Client: The target is a thiol-disulfide isomerase from Candidatus Kinetoplastibacterium, possibly just one domain of it: MILTPDKKIELLKNNDNSFLIACLCAEWCGICREYKSKFHELSEKMTEHYFYWIDVEENIDLINDEDITDFPTILIQNRRKIFFLGPVNTNINRLIKIIGNINLNDQNISTNIPNIWEKLEKN

The starting design is a 63-residue minibinder: MSKSTRKAVRENLDEVKAIFADLRIIMRTDLPKETKKRLILSIIRQNPQYEEFFLAIYKQFLN

Modelled complex:
Amino acid sequence: MILTPDKKIELLKNNDNSFLIACLCAEWCGICREYKSKFHELSEKMTEHYFYWIDVEENIDLINDEDITDFPTILIQNRRKIFFLGPVNTNINRLIKIIGNINLNDQNISTNIPNIWEKLEKN
Amino acid sequence: MSKSTRKAVRENLDEVKAIFADLRIIMRTDLPKETKKRLILSIIRQNPQYEEFFLAIYKQFLN
């Protein structure tokens, strides 16, 4: 059975070890286009997480109050806190390592980015 | 980015979105990179109230 994105989000948000992993990019970014296929391939291997591609030009509200201008930038959160926010290179192994090193007891990263889980639920 | 620019963008999202639409047309067009840079900068400078915001978003392309 293939789950739709909405059904996958609903299943994953009830698990503290299931993360929303967002990649923030601009359409014109060549590095991002290279990264996108690797990001998608990883999402098919790590089905316990929800991978979400965000075009910053389409999501001005999300990023206006942050200085996110280095693309690609990764945001990792669960329902309660943000575990990672920062730029990455095109080596997908760095993202794999970041995900593997997340500790649920780590401190919340302070940011002006709205909780993306809440935005997905309301929309 | 300055507080005044953030406020201008937040208060004028429809206009900012329209400017992004124009910029995306240029970026999708088969033109040399230097021609795209000149056109992008021209549009950004025509909208000085948002200039700091657009220059930041396009930083990696313009460098």

How does it sit?

Consultant: Every structure and binding effect here is computed, and none is measured. Binder helix 1 pairs Arg6 and Arg10 with target Asp67 and Asp65. In helix 2, Leu13, Val16 and Phe20 cover target Ile60, while Arg24 and Arg28 pair with target Glu58 and Glu27. Binder Met27 joins Tyr58, Gln60 and Phe61 of helix 4 around target Trp28. This design is our first parent, meaning the best so far.

Client: Would one expect weaker binding with isoleucine in place of binder Val16, glutamate in place of Arg45 and lysine in place of Gln60?

Consultant: Yes, weaker binding is predicted. Ile16 still touches target Ile60, and position 45 has no steady contact either way. Lys60 gives up glutamine's packing and backbone hydrogen bond with target Phe71. It pairs with target Asp70, but binder Lys59 loses that same salt bridge. This looks like a poor trade, though the swaps are not separated.

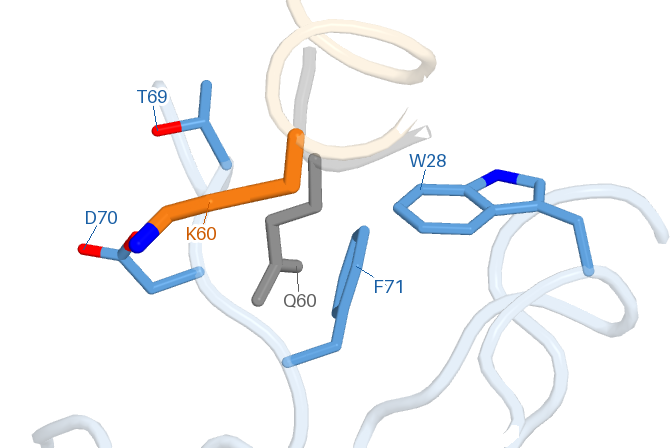
Lysine in place of Gln60 near target Trp28, Asp70 and Phe71, with the old side chain gray, the new one orange and target residues blue. The close-ups each come from a single predicted structure, whose polar contacts are dashed; some don't hold up in repeat predictions, and the text doesn't count them.

Client: With histidine in place of Arg28, does the binder hold on any differently?

Consultant: Yes, it is predicted to lose hold. Arginine forms a salt bridge from helix 2 to target Glu27, which the shorter, mostly neutral histidine only grazes. The lost charge pair is the likely cost.

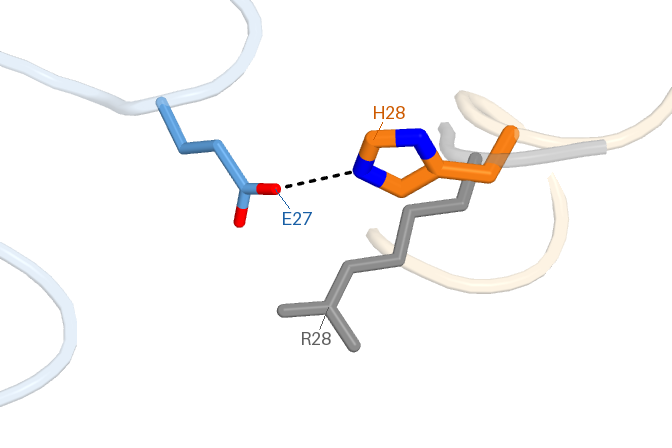
Histidine in place of Arg28, beside target Glu27.

Client: Does the mutant with glutamate in place of Phe20 hold on more tightly?

Consultant: Seemingly not; its predicted grip loosens greatly. Phe20 lies against target Glu57 and Ile60, whereas the mutant cannot be placed reliably. Glutamate probably removes nonpolar cover while bringing negative charge to an acidic surface.

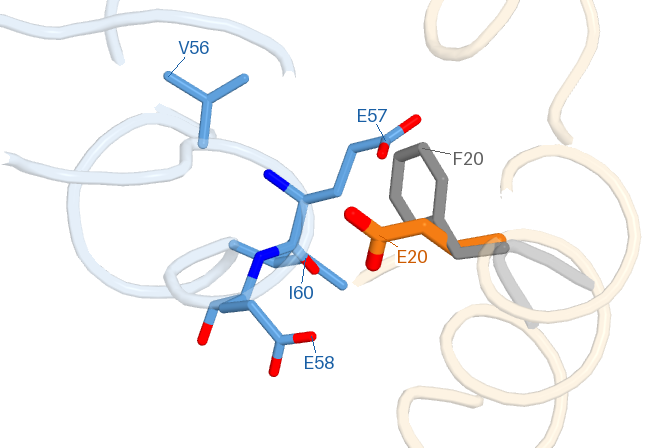
Glutamate in place of Phe20, overlaid on the parent's pose near target Glu57, Glu58 and Ile60.

Client: How is recognition altered by glutamine in place of binder Arg10, tyrosine in place of Ile57 and valine in place of Gln60?

Consultant: Predicted recognition is about unchanged, so the parent stays. Where isoleucine hardly reaches from helix 4, Tyr57 nestles among target residues including Val56, Ile63 and Phe71, and hydrogen-bonds to target Trp28 and Glu57. However, Gln10 loses the salt bridge to target Asp65, and Val60 loses the bond to target Phe71. Gains and losses may cancel.

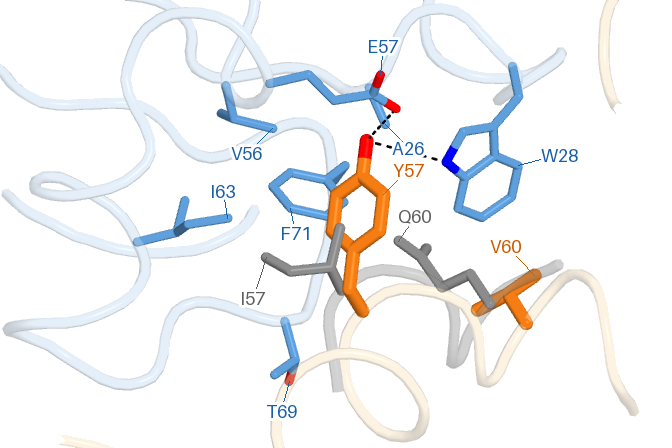
Tyrosine in place of Ile57 and valine in place of Gln60, near target Trp28, Glu57 and Phe71.

Client: Do histidine in place of binder Phe20, lysine in place of Ala56 and tyrosine in place of Phe61 do anything to binding at all?

Consultant: Yes, they are predicted to weaken it. In the parent, Phe20 covers target Ile60, Ala56 skims target Thr69, and Phe61 rests on target Trp28. The mutant has no dependable pose. Making two nonpolar contacts more polar may hurt, but no single swap can be blamed.

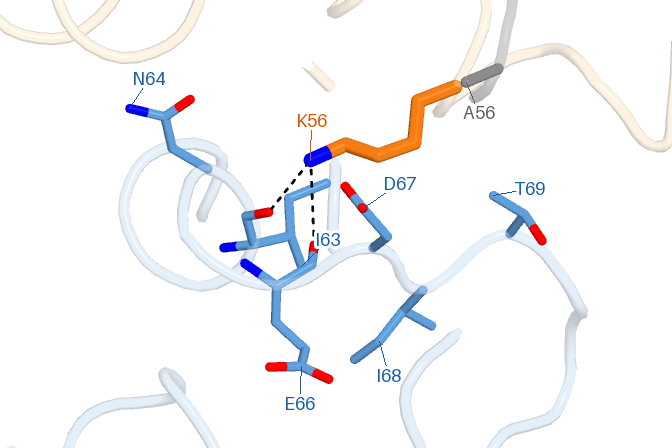
Lysine in place of Ala56, near target Asp67, Ile68 and Thr69.

Client: Would you expect tyrosine in place of binder Phe20 to destabilise the complex?

Consultant: Yes, it is expected to be much less stable. Only a hydroxyl is added to the ring lying against target Glu57 and Ile60, yet the binder's placement becomes uncertain. Perhaps this spot has no room for it, or cannot satisfy a buried polar group.

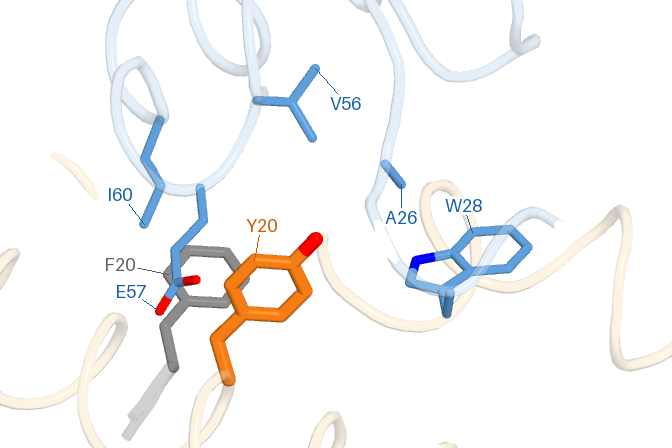
Tyrosine in place of Phe20, near target Trp28, Val56, Glu57 and Ile60.

Client: Would one expect weaker binding with asparagine in place of binder Leu13, valine in place of Phe20, and histidines in place of Arg28 and Lys59?

Consultant: No, comparable binding is expected, and the parent is kept. Val20 retains the packing against target Glu57 and Ile60, suggesting that nonpolar character matters more there than a ring. Asn13 makes little contact, while the histidines replace salt bridges with hydrogen bonds to target Glu27 and Asp70. His28 thus engages more here than it does alone.

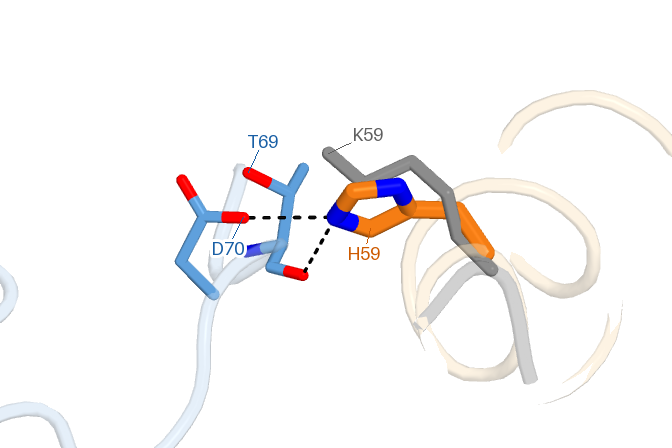
Histidine in place of Lys59, beside target Thr69 and Asp70.

Client: With glutamate in place of Lys17 and leucines in place of Phe53 and Phe61, does the binder hold on any differently?

Consultant: Yes, it is predicted to lose much of its hold. In the parent, Lys17 brushes target Ile60, and the two rings meet target Ile60 and Trp28. No trustworthy pose emerges for the mutant. Smaller side chains could thin the packing, and glutamate could repel nearby target acids.

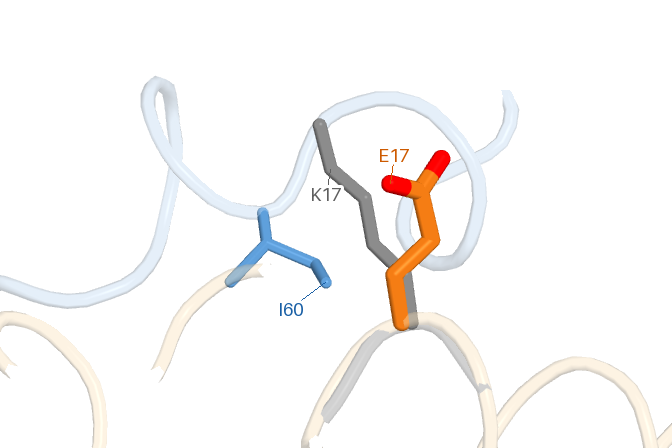
Glutamate in place of Lys17, overlaid on the parent's pose beside target Ile60.

Client: Does the mutant with lysine in place of Leu13 hold on more tightly?

Consultant: Seemingly yes; its predicted grip tightens, and it becomes the parent. This helix 2 position trades packing against target Ile60 for a salt bridge to target Asp61 and a hydrogen bond to target Asn64. Binder Lys17 now also engages target Ile60 and Asp61. Better charge pairing apparently outweighs the contacts that binder Arg6 and Val9 lose with target Asn64.

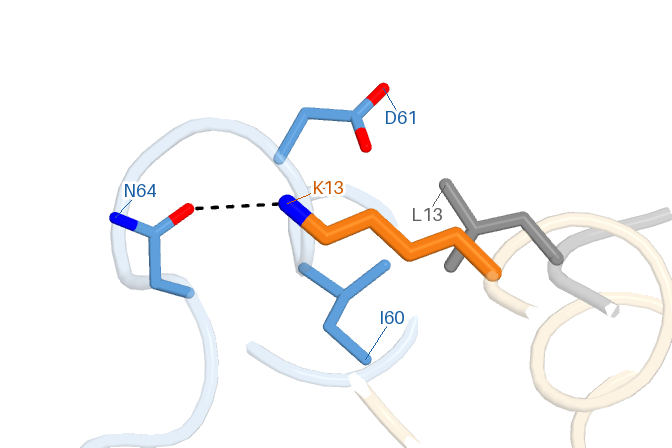
Lysine in place of Leu13, near target Ile60, Asp61 and Asn64.

Client: How is recognition altered by asparagines in place of binder Met1 and Phe61, leucine in place of Arg6 and glutamine in place of Lys17?

Consultant: Predicted recognition worsens sharply. The parent's Met1 and Arg6 engage target Asp67, Lys17 pairs with target Asp61, and Phe61 covers target Trp28. The new contacts are uncertain, but removing two positive charges and a ring plausibly undermines several sites together.

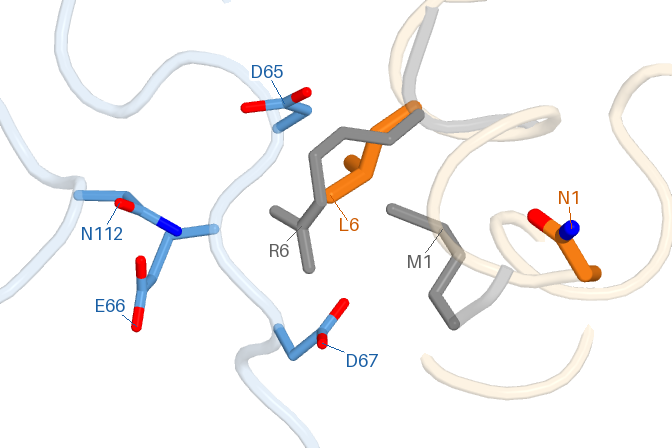
Leucine in place of Arg6 and asparagine in place of Met1, overlaid on the parent's pose near target Asp65 and Asp67.

Client: Do asparagine in place of binder Lys17, aspartate in place of Arg24, alanine in place of Arg28 and serine in place of Gln60 affect binding at all?

Consultant: Yes, computed binding is far weaker. In this parent, Arg24 pairs with target Glu27, Asp55, Glu57 and Glu58, a cluster likely to repel aspartate. The other swaps remove partners of target Asp61, Glu27 and Phe71. The mutant cannot be positioned with confidence, and the blame may be shared.

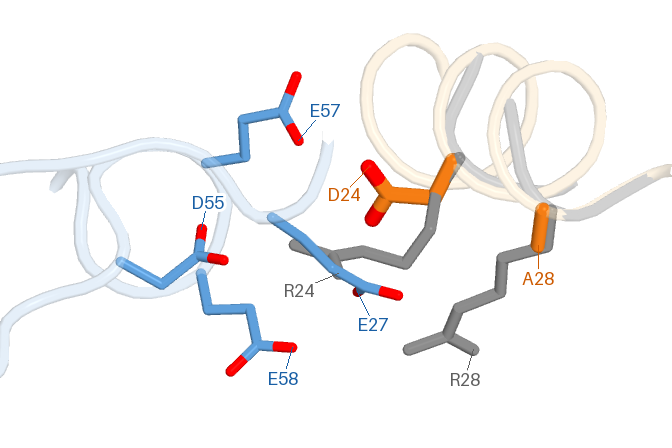
Aspartate in place of Arg24 and alanine in place of Arg28, overlaid on the parent's pose near target Glu27, Asp55, Glu57 and Glu58.

Client: Would you expect alanine in place of binder Ile25 to destabilise the complex?

Consultant: No, stability is expected to stay about the same, so the parent stands. Neither side chain at this helix 2 position steadily touches the target, which probably explains the tolerance.

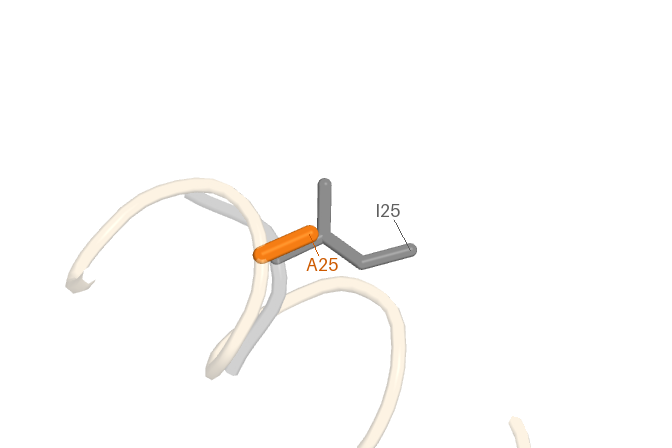
Alanine in place of Ile25, with no target residue close enough to draw.

Client: Would one expect weaker binding with asparagine in place of binder Lys3, alanine in place of Ile25, phenylalanine in place of Tyr50 and glycine in place of Ala56?

Consultant: No, better binding is predicted, and all four swaps pass into the new parent. The first three positions have no steady target contact, and Gly56, like alanine, only skims target Ile68 and Thr69. Binder Arg24 gains packing against target Glu57, but that also happens with Ala25 alone, so the contacts do not explain the gain.

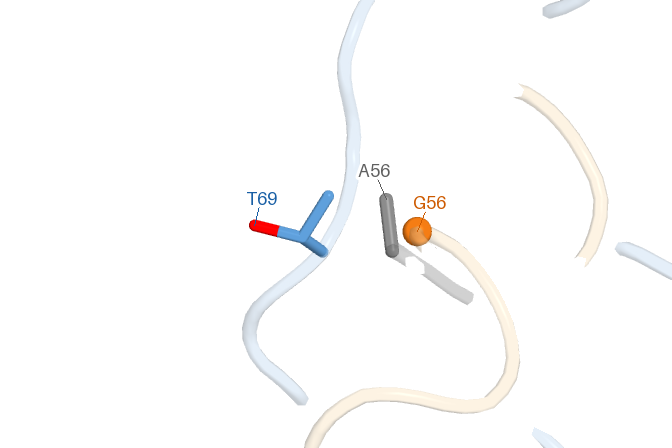
Glycine in place of Ala56, beside target Thr69.

Client: With asparagine in place of Met1, threonine in place of Arg6, isoleucine in place of Met27 and valine in place of Phe61, does the binder hold on any differently?

Consultant: Yes, its modelled hold is far weaker. The parent's Met1 and Arg6 engage target Asp67, while Met27 and Phe61 lie against target Trp28. The mutant's pose is unresolved. Threonine cannot supply the salt bridge, and the branched replacements may fit the tryptophan poorly.

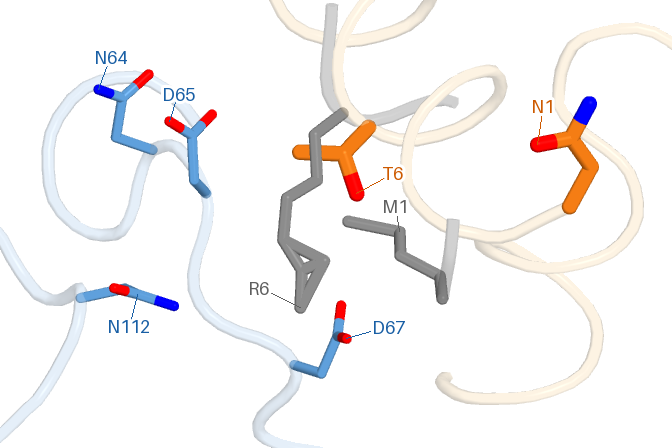
Threonine in place of Arg6 and asparagine in place of Met1, near target Asn64, Asp65 and Asp67.

Client: Does the mutant with alanine in place of Leu23, serine in place of Thr29 and alanine in place of Ser42 hold on more tightly?

Consultant: Seemingly yes; tighter binding is predicted, making this the parent. These positions, in helix 2, a loop and helix 3, have no steady target contact before or after. Binder Lys13 gains packing against target Asn64, while binder Arg6 loses its salt bridge to target Asp67. The helices may settle differently, but the contacts give no clear reason.

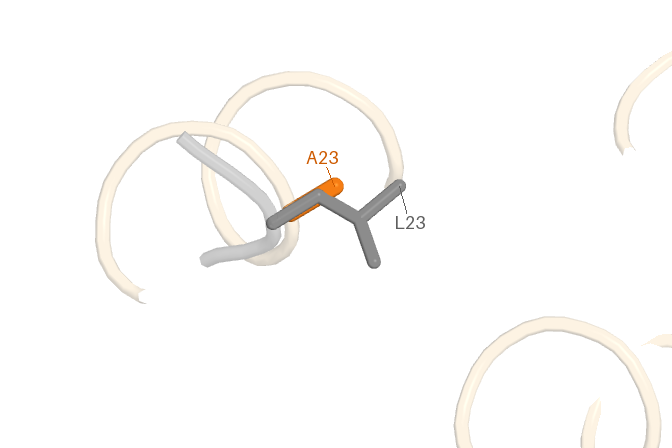
Alanine in place of Leu23, with no target residue near enough to show.

Client: How is recognition altered by leucine in place of binder Arg24 and tyrosines in place of Arg28 and Phe61?

Consultant: Predicted recognition worsens greatly. Leu24 touches target Glu27 but forfeits all of arginine's salt bridges to the acidic cluster. Tyr28 offers that glutamate a hydrogen bond instead of a charge, and Tyr61 still rests on target Trp28. Lost charge pairing is the likeliest cause, though no swap is isolated.

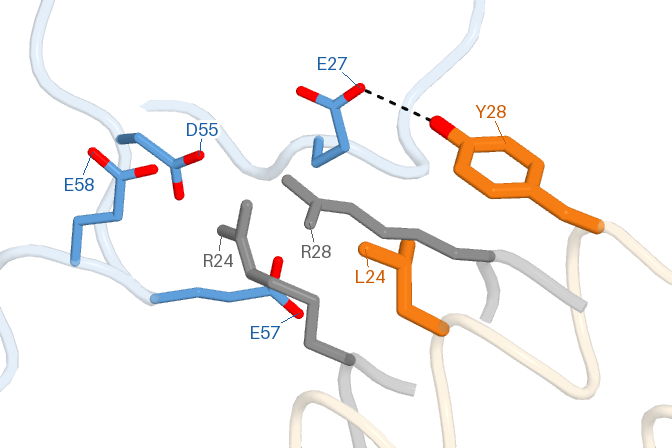
Leucine in place of Arg24 and tyrosine in place of Arg28, near target Glu27, Asp55, Glu57 and Glu58.

Client: Which design is best overall?

Consultant: The one carrying Asn3, Lys13, Ala23, Ala25, Ser29, Ala42, Phe50 and Gly56. It has a confidently modelled interface and is predicted to bind far better than the start: MSNSTRKAVRENKDEVKAIFADARAIMRSDLPKETKKRLILAIIRQNPQFEEFFLGIYKQFLN

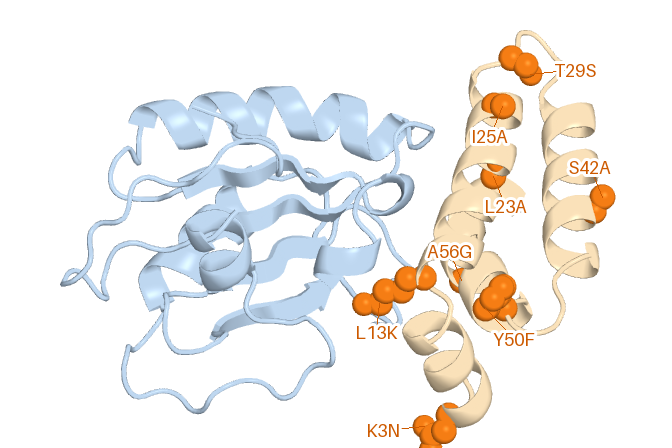
The final complex, with the target pale blue, the binder pale orange and side chains that differ from the start as orange spheres.

Client: What does this target want from a binder?

Consultant: The predictions favor positive side chains facing its acids: binder Arg24 and Arg28 at the cluster around target Glu27, Lys17 at target Asp61, and Arg10 at target Asp65. Binder Lys13, which ends up against target Asn64, is the one swap predicted to help on its own.

They also favor a nonpolar side chain at binder position 20, with Phe53 against target Ile60. Binder Met27, Tyr58 and Phe61 surround target Trp28, and Gln60 bonds to the backbone of target Phe71, though none of these four is varied alone. Some positions outside the interface accept smaller residues. The predictions argue against polar groups at position 20, acids facing the target's acids, and stripping helix 2 of its positive charge.